# Side-chain replacements in a minibinder against a DUF6913 domain-containing protein

The target is the DUF6913 domain-containing protein from Flavicella.

Target sequence: MSFFQFKRNSILKFFKNEIARQDLLVRKHTSKKIKTIGILVDEAQFFQNRVIHDVQKNFGVSSENIELLIYRKFQKKQEYSENEFTEKDFGWSGSLKLNRLNEFVKNEYDLLINYGIEENLYLKVITLRSQSKFKIGFSSEDNRLYDLSVSDKDRNMNVLNIEAVKYLKILKKL

Starting binder sequence: MDEEEIKFILKKISDNEFELKINGKLFEATRISPDTWSYVPEEEDGKPVIYLRPGNENWLLREIED

Folding the sequences together gives this model.
């Protein structure tokens, strides 16, 4: 087992222990309207979609109230923008090495949307650590990560947005 | 601005089937255990799984048509 696999395993162990620990805590939800949104997405999804535009349109928030982080797989000699991160920005047991990751998780967004797929452990760790008030993502084998999960075989971001808006209106958050 | 805690009203129908009311909207709710394969949320695209009650249970929801 390689050094990189050992580090990934330590992060996975942290994730499994921490999600179980957080599940023991009671979360109260209120009817406060959503004004700020954090978005987690991978590079392919960001390239193939108008992510910020669709969030503005579906959730009715202005772009200055949206924060976006993009996961990219690490590649040597690649330059990364200030809103991008890679697996190299994680330490042992899921510590965050990058100031903007630490700032993102400490911000109490009214809504956090993780568009990432189940296999993306790093987006899931950011979601788990986030202090956001309401977390939305795609349904998986373990939905404890989210306050609302949406099932879609194709992981269609538009389906997630439509269903999220519907249920957020029922919860009077929109 | 006053914030109100969202009220979830749960009525047991059978061992794993419940009626759930959220702000007046009715759902059929199936309890999904984390330790069984029956919690796989699998079969209905676009259906939400709401994880808001009491913080340690997963619910598969189906809207009840009026």
């Amino acid at each position: 087992m390689s050094f990189f696999q050992f580090k990934r395993n330590s992060i996975l162990k942290f994730f499994k222990n921490e999600i179980a620990r957080q599940d023991l805590l009671v979360r109260k939800h209120t009817s406060k309207k959503i004004k700020t949104i954090g978005i987690l997405v991978d590079e392919a999804q960001f390239f193939q979609n108008r992510v910020i535009h669709d969030v503005q349109k579906n959730f009715g928030v202005s772009s200055e109230n949206i924060e976006l982080l993009i996961y990219r797989k690490f590649q040597k000699k690649q330059e990364y923008s200030e809103n991008e991160f890679t697996e190299k920005d994680f330490g042992w047991s899921g510590s965050l090495k990058l100031n903007r990751l630490n700032e993102f998780v400490k911000n109490e967004y009214d809504l956090l949307i993780n568009y990432g797929i189940e296999e993306n452990l790093y987006l899931k760790v950011i979601t788990l650590r986030s202090q956001s008030k309401f977390k939305i993502g795609f349904s998986s084998e373990d939905n404890r990560l989210y306050d609302l999960s949406v099932s879609d075989k194709d992981r269609n971001m538009n389906v997630l947005n439509i269903e999220a808006v519907k249920y957020l209106k029922i919860l009077k958050k929109l | 601005m006053d914030e109100e805690e969202i009220k979830f009203i749960l009525k047991k129908i059978s061992d794993n089937e419940f009626e759930l009311k959220i702000n007046g909207k009715l759902f059929e709710a199936t309890r999904i255990s984390p330790d069984t394969w029956s919690y796989v949320p699998e079969e209905e695209d676009g259906k939400p799984v709401i994880y808001l009650r009491p913080g340690n249970e997963n619910w598969l929801l189906r809207e009840i048509e009026d």

Structures and outcomes alike are computed, not measured: each verdict on binding is a prediction drawn from a model of the interface.

## 1. Leucine in place of Pro41, phenylalanine in place of Tyr51

The starting design serves as the baseline. Its Pro41, in the helix, makes only marginal contact with the target's Ser151. Tyr51, in the fourth strand, hydrogen-bonds with Asp23, lies against Arg144 and pairs backbone to backbone with Asp147.

Predicted binding by this design trails that of the baseline, which is retained. The model does not settle on a placement for the variant, so no new contacts can be read. Phenylalanine lacks the hydroxyl of tyrosine and cannot replace its side-chain hydrogen bond, which may contribute, though the two replacements are not separated.

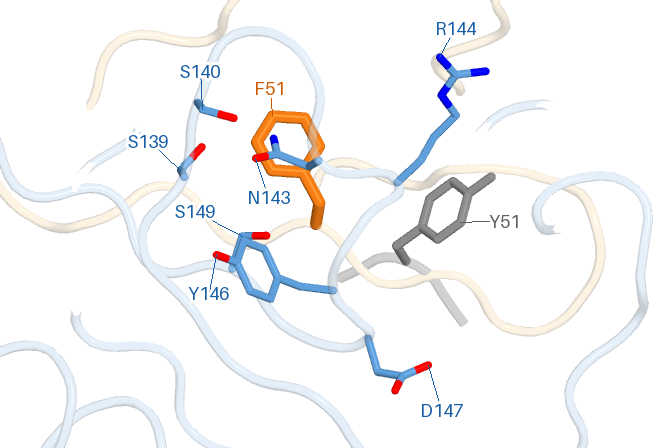
Close-up of phenylalanine in place of Tyr51, laid onto the earlier design's pose, with the old side chain in gray, the new one in orange and target residues including Arg144, Asp147 and Ser149 in blue. Each close-up shows one of several predicted models, with close polar atoms joined by dashes; the text goes by what most predictions agree on, which may be fewer bonds.

## 2. Threonine in place of Pro41, glutamate in place of Leu52

Pro41 again starts from its marginal contact with Ser151. Leu52, in the fourth strand, rests against the target's His29.

With these replacements, binding is predicted to deteriorate versus the baseline, which stays in place. The variant has no dependable modelled position. Glutamate puts a charge where a nonpolar side chain sat, a plausible cost, but the share due to threonine is unknown.

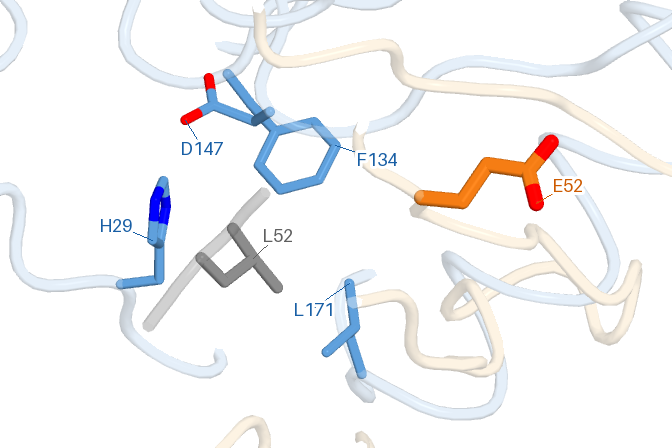
Close-up of glutamate in place of Leu52, laid onto the earlier design's pose, with the target's His29, Phe134, Asp147 and Leu171.

## 3. Threonine in place of Ile6, glutamine in place of Asn56

Ile6, in a loop near the start of the binder, pairs through its backbone with His29 and touches His29, Thr30 and Leu171. Asn56, in a loop near the other end, only grazes Asp23.

Predicted affinity turns out about unchanged, and the baseline is kept. Thr6 holds the backbone pairing and the contact with His29 but loses Thr30 and Leu171. The side chain of Gln56 now hydrogen-bonds to the backbone of Asp23 and Leu24. These polar gains may offset the lost nonpolar contact.

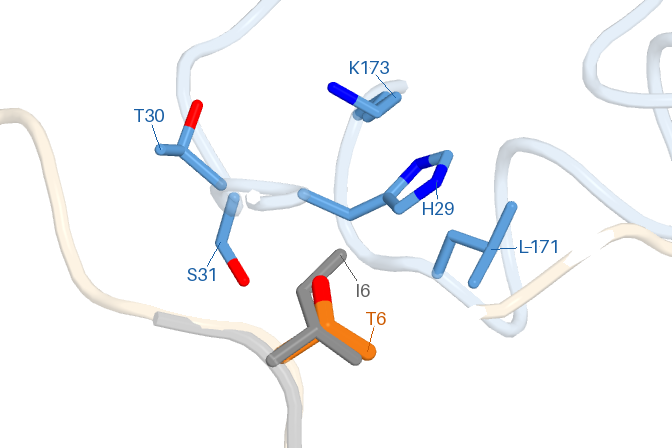
Close-up of threonine in place of Ile6, with the target's His29, Thr30, Ser31, Leu171 and Lys173.

## 4. Aspartate in place of Pro48, leucine in place of Ile50

Pro48, in the loop before the fourth strand, sits against the target's Tyr167. Ile50, within that strand, touches both Leu148 and Tyr167.

The interface with the target is predicted to be less stable than the baseline's, so the baseline stands. No reliable arrangement emerges for the variant. A charged aspartate is poorly suited to replace nonpolar contact with the ring of Tyr167, which may explain part of the loss; the effect of Leu50 cannot be told apart.

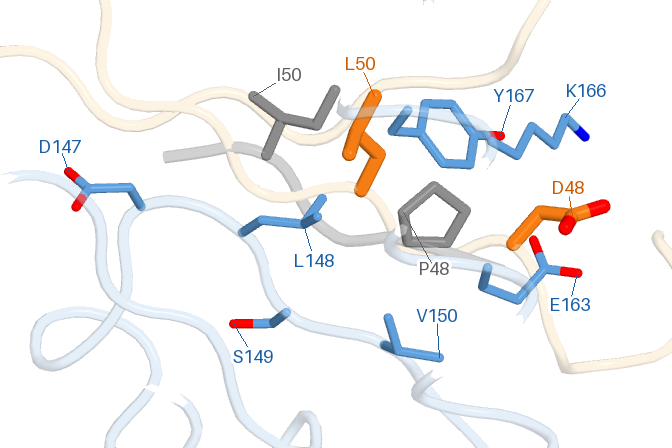
Close-up of aspartate in place of Pro48 and leucine in place of Ile50, with target residues including Leu148, Val150, Glu163 and Tyr167.

## 5. Asparagine in place of Glu3, leucine in place of Glu44

Glu3, in the first loop, hydrogen-bonds with Thr30 and touches Thr30 and Lys32. Glu44, in the loop after the helix, has only slight contact with Ser151.

Predicted binding by this design resembles that of the baseline, which is kept. Asn3 still touches Thr30 but loses the hydrogen bond and Lys32. The backbones of Leu44 and Lys47 each gain a hydrogen bond to Ser151, while Ile50 loses its contact with Tyr167. Gains and losses may roughly cancel.

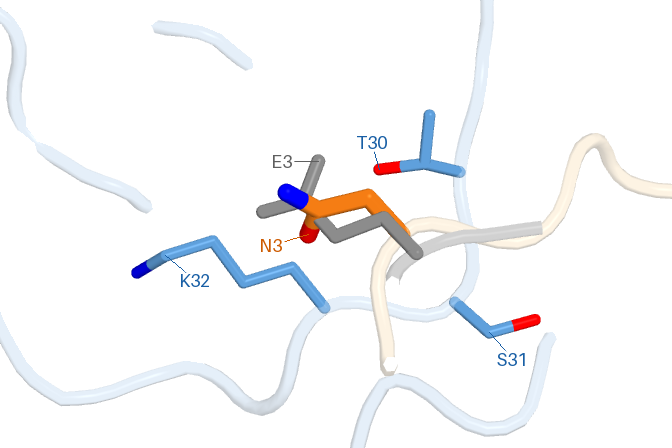
Close-up of asparagine in place of Glu3, with the target's Thr30, Ser31 and Lys32.

## 6. Tyrosine in place of Ile50, lysine in place of Tyr51

These neighbors share the fourth strand. Ile50 touches Leu148 and Tyr167; Tyr51 hydrogen-bonds with Asp23, contacts Arg144 and pairs with the backbone of Asp147.

Binding is predicted to deteriorate versus the baseline, which remains. The variant's placement is too uncertain to list contacts. Lysine would bring a positive charge toward Arg144, a plausible source of repulsion, although Tyr50 could be equally responsible.

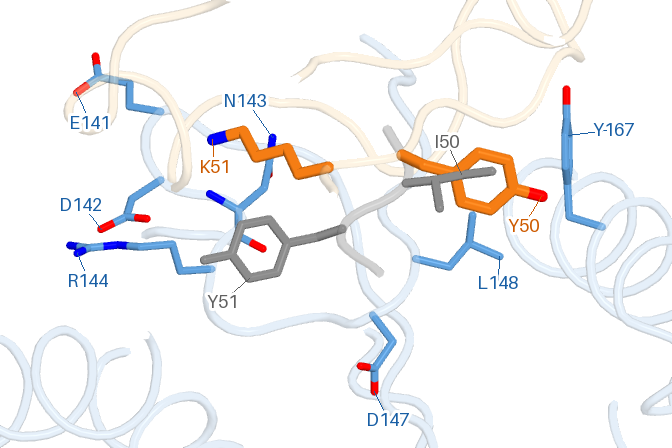
Close-up of tyrosine in place of Ile50 and lysine in place of Tyr51, laid onto the earlier design's pose, with target residues including Arg144, Asp147, Leu148 and Tyr167.

## 7. Glutamine in place of Glu44, serine in place of Tyr51

Glu44 begins with its slight contact at Ser151. Tyr51 begins with its hydrogen bond to Asp23, its contact with Arg144 and its backbone pairing with Asp147.

Predicted affinity turns out higher, and this design becomes the baseline. Gln44 has no lasting contact, and Ser51 gives up all of tyrosine's former partners, pairing instead with the backbone of Ser149. Nearby, the side chain of Asn58 now touches Asn143 and hydrogen-bonds to its backbone. That polar contact may help, but the contacts do not fully account for the gain.

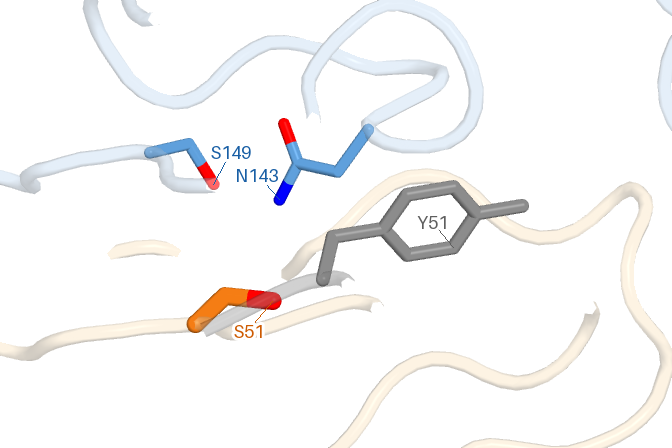
Close-up of serine in place of Tyr51, the old binder laid onto the new pose, with the target's Asn143 and Ser149.

## 8. Leucine in place of Trp37, tyrosine in place of Gly55

Trp37, in the helix, just reaches Glu141. Gly55, in the loop after the fourth strand, just reaches Arg27.

The interface is predicted to be less stable than before, and the baseline is retained. Leu37 still only grazes Glu141, and Tyr55 finds no lasting partner. The backbone of Pro41 gains a hydrogen bond to Ser151, and the side chain of Asn56 gains two, to the backbone of Asp23 and Leu25. Against this, Asn58 loses Asn143 and Arg53 loses Asp147, losses that may outweigh the gains.

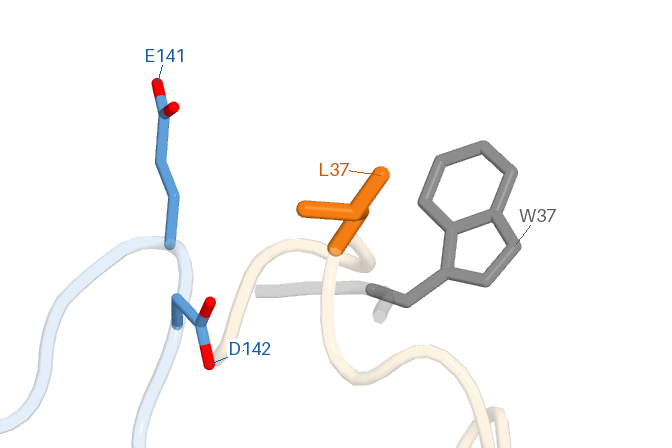
Close-up of leucine in place of Trp37, with the target's Glu141 and Asp142.

## 9. Glutamate in place of Asp35, phenylalanine in place of Ser51

Asp35, in the helix, has no steady contact with the target. Ser51 contributes only its backbone pairing with Ser149.

Predicted binding by this design far surpasses that of the baseline, and it becomes the new one. Glu35 remains without contact. Phe51 keeps the backbone pairing and adds side-chain contact with Ser139 and Ser149. Trp37 gains Ser140, Arg53 exchanges Asp147 for Asn143, and Asn56 hydrogen-bonds to the backbone of Asp23, while Glu3 loses Thr30. The larger nonpolar surface of phenylalanine is the likeliest reason. The same residue was part of a weaker prediction in design 1, so its value seems to depend on its surroundings.

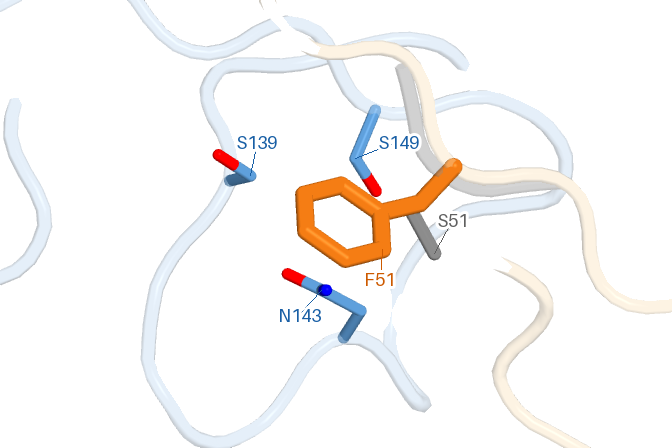
Close-up of phenylalanine in place of Ser51, with the target's Ser139, Asn143 and Ser149.

## 10. Leucine in place of Trp37, leucine in place of Val49

Trp37 now touches Ser140 and Glu141. Val49, in the fourth strand, pairs with the backbone of Ser151 and rests against the same residue.

Predicted affinity turns out lower, and the baseline is unchanged. Leu37 keeps Glu141 but loses Ser140, while Leu49 keeps everything valine had. Asn58 loses its hydrogen bond with Asn143. Leucine is smaller than tryptophan, which may explain the reduced contact from the helix.

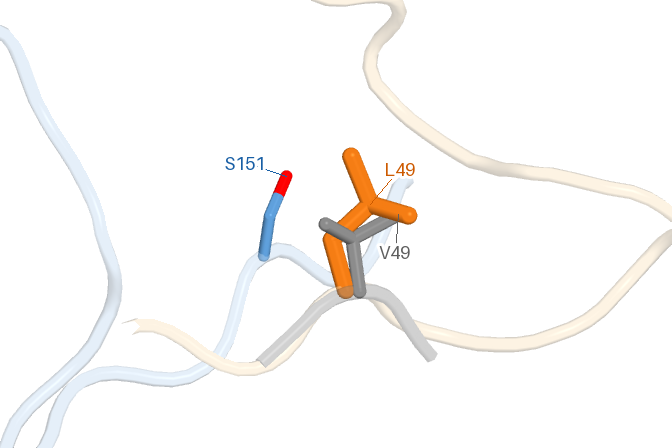
Close-up of leucine in place of Val49, with the target's Ser151.

## 11. Isoleucine in place of Pro34, leucine in place of Pro41

Both prolines belong to the helix, and neither has steady contact with the target in the baseline.

Binding is predicted to deteriorate greatly versus the baseline, which is kept. Ile34 gains contact with Arg144, and Leu41 grazes Ser139, Ser140 and Ser151. Elsewhere, Ile6 loses Ser31, Arg53 loses Asn143 and Asn56 loses Val26. These scattered losses may matter, but the contacts do not clearly explain so large a drop.

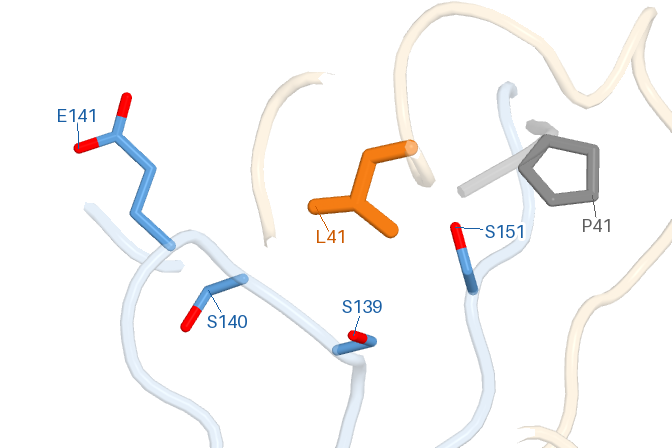
Close-up of leucine in place of Pro41, the old binder laid onto the new pose, with the target's Ser139, Ser140, Glu141 and Ser151.

## 12. Alanine in place of Val49, alanine in place of Arg53

Val49 pairs with and rests against Ser151. Arg53, in the loop following the fourth strand, forms a salt bridge with Asp23, touches Asn143 and Arg144, and pairs with the backbone of Asp147.

Predicted binding by this design trails that of the baseline, which stays. Both alanines preserve the backbone pairings, but Ala49 loses its side-chain contact, and Ala53 touches only Asp147. Trp37 trades Ser140 and Glu141 for Arg144, and Asn56 loses its hydrogen bond to Asp23; Glu3 regains Thr30, and Glu63 hydrogen-bonds with Tyr167. Alanine has no charge with which to answer Asp23, a likely part of the cost.

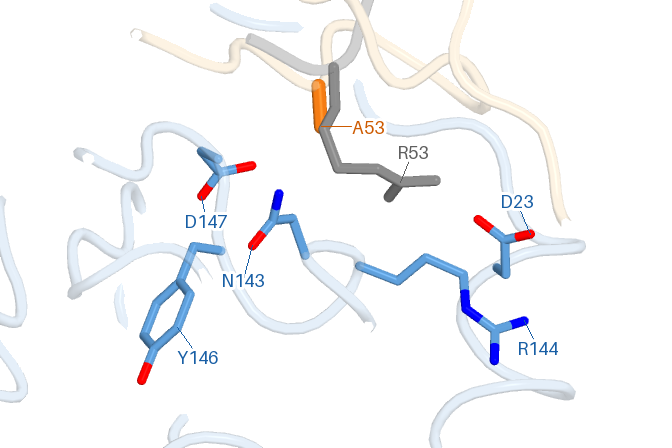
Close-up of alanine in place of Arg53, with the target's Asp23, Asn143, Arg144, Tyr146 and Asp147.

## 13. Aspartate in place of Arg53, glutamine in place of Asn56, histidine in place of Leu61

Arg53 holds its salt bridge with Asp23 and its contacts with Asn143 and Arg144. The side chain of Asn56 hydrogen-bonds to the backbone of Asp23 and Leu25 and touches Val26. Leu61, in the fifth strand, lies against Tyr167.

The interface is predicted to be much less stable, and the baseline is retained. The modelled position is not dependable. Aspartate would set a negative charge near Asp23 in place of a positive one, a plausible contributor, but three replacements are entangled here.

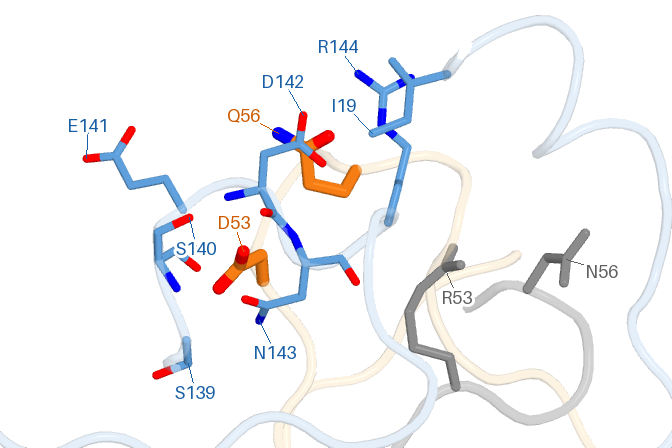
Close-up of aspartate in place of Arg53 and glutamine in place of Asn56, laid onto the earlier design's pose, with target residues including Ser140, Asp142, Asn143 and Arg144.

## 14. Valine in place of Phe27, serine in place of Val49, asparagine in place of Phe51

Phe27, in the third strand, contacts Tyr167 and Ile170. Val49 pairs with and touches Ser151; Phe51 pairs with Ser149 and touches Ser139 and Ser149.

Predicted affinity turns out far lower, and the baseline holds. The model leaves the variant's placement unresolved. All three replacements are smaller than the originals, and two are polar, so a loss of nonpolar surface is a reasonable inference.

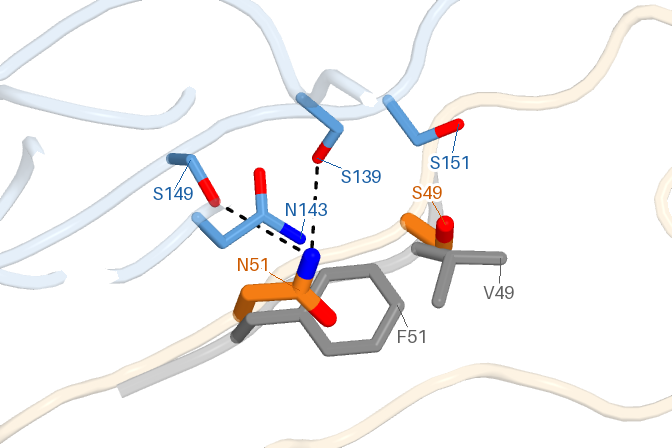
Close-up of serine in place of Val49 and asparagine in place of Phe51, with the target's Ser139, Asn143, Ser149 and Ser151.

## 15. Leucine in place of Ile50, histidine in place of Leu52

Ile50 now touches Val150, Glu163 and Tyr167, while Leu52 rests against Leu148.

Predicted binding falls far short of the baseline, which remains. Again no trustworthy placement is available. Histidine is more polar than leucine and probably suits Leu148 less well, but Leu50 may share the blame.

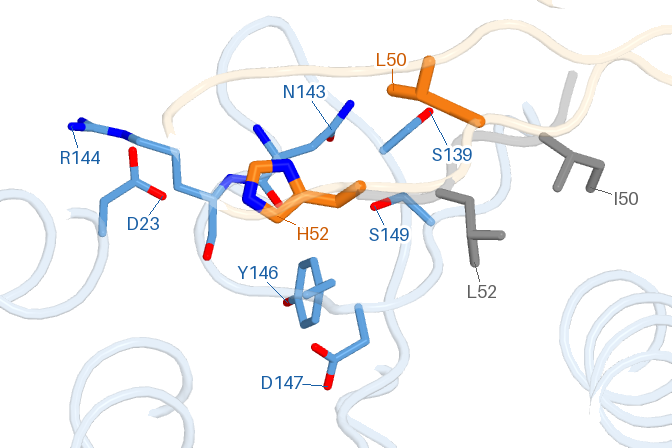
Close-up of leucine in place of Ile50 and histidine in place of Leu52, laid onto the earlier design's pose, with target residues including Asp23, Asn143, Arg144 and Ser149.

## 16. Leucine in place of Ile50, arginine in place of Asn58

Ile50 starts from the same three contacts. Asn58, in the loop before the fifth strand, touches and hydrogen-bonds with Asn143.

Binding is predicted to deteriorate greatly versus the baseline, which is kept. Leu50 touches only Asn143. Arg58 forms a salt bridge with Asp23, contacts Arg144 and hydrogen-bonds to its backbone. Pro48 gains Ser151, but Ile6 loses Ser31, Phe8 loses Leu171 and Trp37 loses Ser140. The new salt bridge apparently does not repay the lost nonpolar contacts.

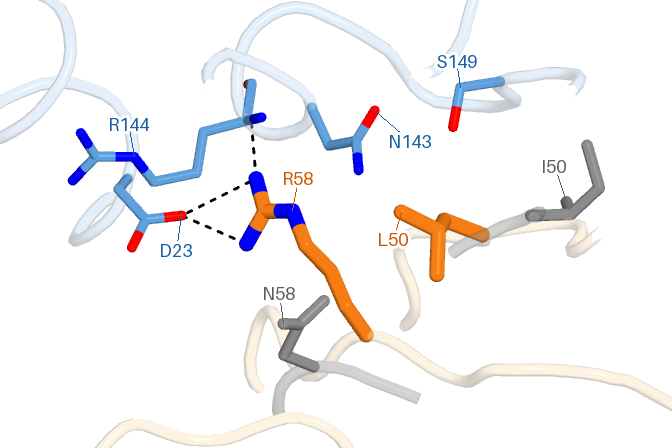
Close-up of leucine in place of Ile50 and arginine in place of Asn58, the old binder laid onto the new pose, with the target's Asp23, Asn143, Arg144 and Ser149.

## 17. Leucine in place of Trp37, Pro41 and Val49

Trp37 touches Ser140 and Glu141, Pro41 has no steady contact, and Val49 pairs with and touches Ser151.

The interface is predicted to be more stable than before, and this design becomes the baseline. Leu37 keeps Glu141, Leu41 takes up contact with Ser140, and Leu49 retains valine's contacts. Gln44 gains hydrogen bonds with Ser151, including one to its backbone, while Arg53 loses Asn143. Design 10 carried the same changes at 37 and 49 without Leu41, so Leu41 makes the difference in this setting, plausibly by restoring the nonpolar contact at Ser140 that Leu37 gives up.

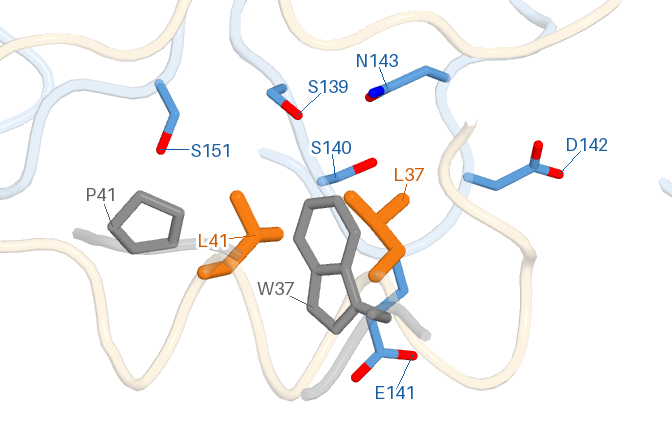
Close-up of leucine in place of Trp37 and Pro41, with target residues including Ser139, Ser140, Glu141 and Ser151.

## 18. Valine in place of Leu49, tyrosine in place of Phe51

Leu49 pairs with and touches Ser151. Phe51 pairs with Ser149 and touches Ser139 and Ser149.

Predicted affinity turns out far lower, and the baseline stands. Val49 keeps leucine's contacts; Tyr51 keeps Ser139 and the backbone pairing but loses side-chain contact with Ser149. Gln44 loses every contact with Ser151. Tyrosine's added polarity may suit this spot less well, though the two replacements are not separated.

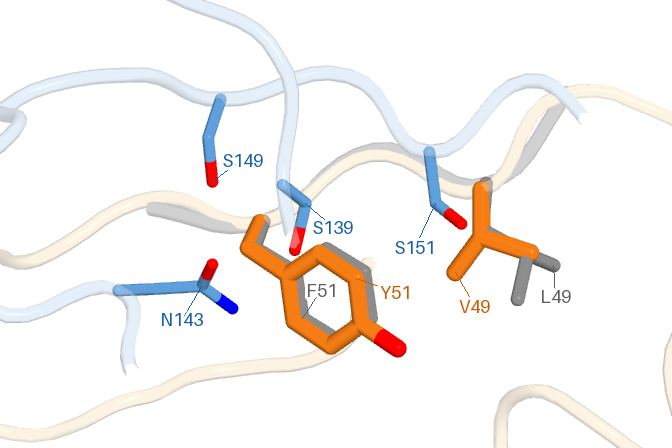
Close-up of valine in place of Leu49 and tyrosine in place of Phe51, with the target's Ser139, Asn143, Ser149 and Ser151.

## The resulting design

The design from section 17 is the overall best, with predicted binding far above that of the starting design. It carries Glu35, Leu37, Leu41, Gln44, Leu49 and Phe51.

Final binder sequence: MDEEEIKFILKKISDNEFELKINGKLFEATRISPETLSYVLEEQDGKPLIFLRPGNENWLLREIED

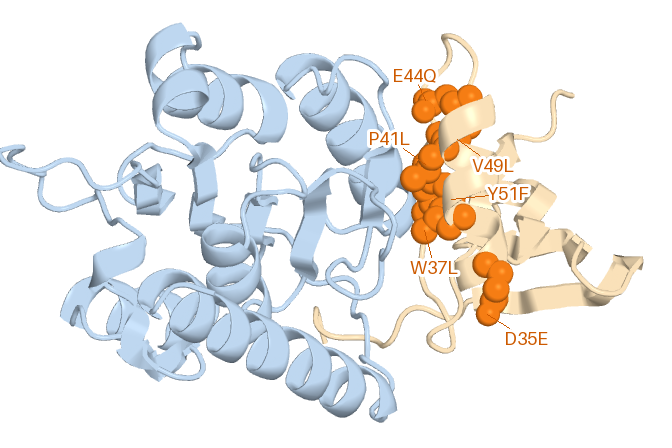
The whole final complex, with the target in pale blue, the binder in pale orange and the side chains that differ from the start as orange spheres.

## What this target wants from a binder

The predictions favor a nonpolar fourth strand paired with the target's Leu148 to Ser151 segment. Position 51 does best with phenylalanine against Ser139 and Ser149, once the surroundings suit it; asparagine and tyrosine there accompany large predicted losses. Position 50 favors isoleucine near Val150 and Tyr167: every design with leucine or tyrosine there fares worse, though always alongside another change. Position 52 favors leucine over glutamate or histidine, with the same caveat.

Around that strand, leucine at 41 helps when 37 and 49 are also leucine, but not when paired with isoleucine at 34. Glutamine at 44 can then engage Ser151. Arginine at 53 suits Asp23, and alanine or aspartate there accompanies weaker predictions. Asparagine at 58 serves Asn143 well, and the one arginine tried there comes with a large loss.

The first loop looks more forgiving, since changes at Glu3 and Ile6 leave predicted binding about level. Contacts such as the salt bridge between the binder's Glu63 and the target's Lys166 persist but are never tested by replacement. Best avoided, on these predictions, are charged or strongly polar side chains at nonpolar contacts, and a negative charge facing Asp23.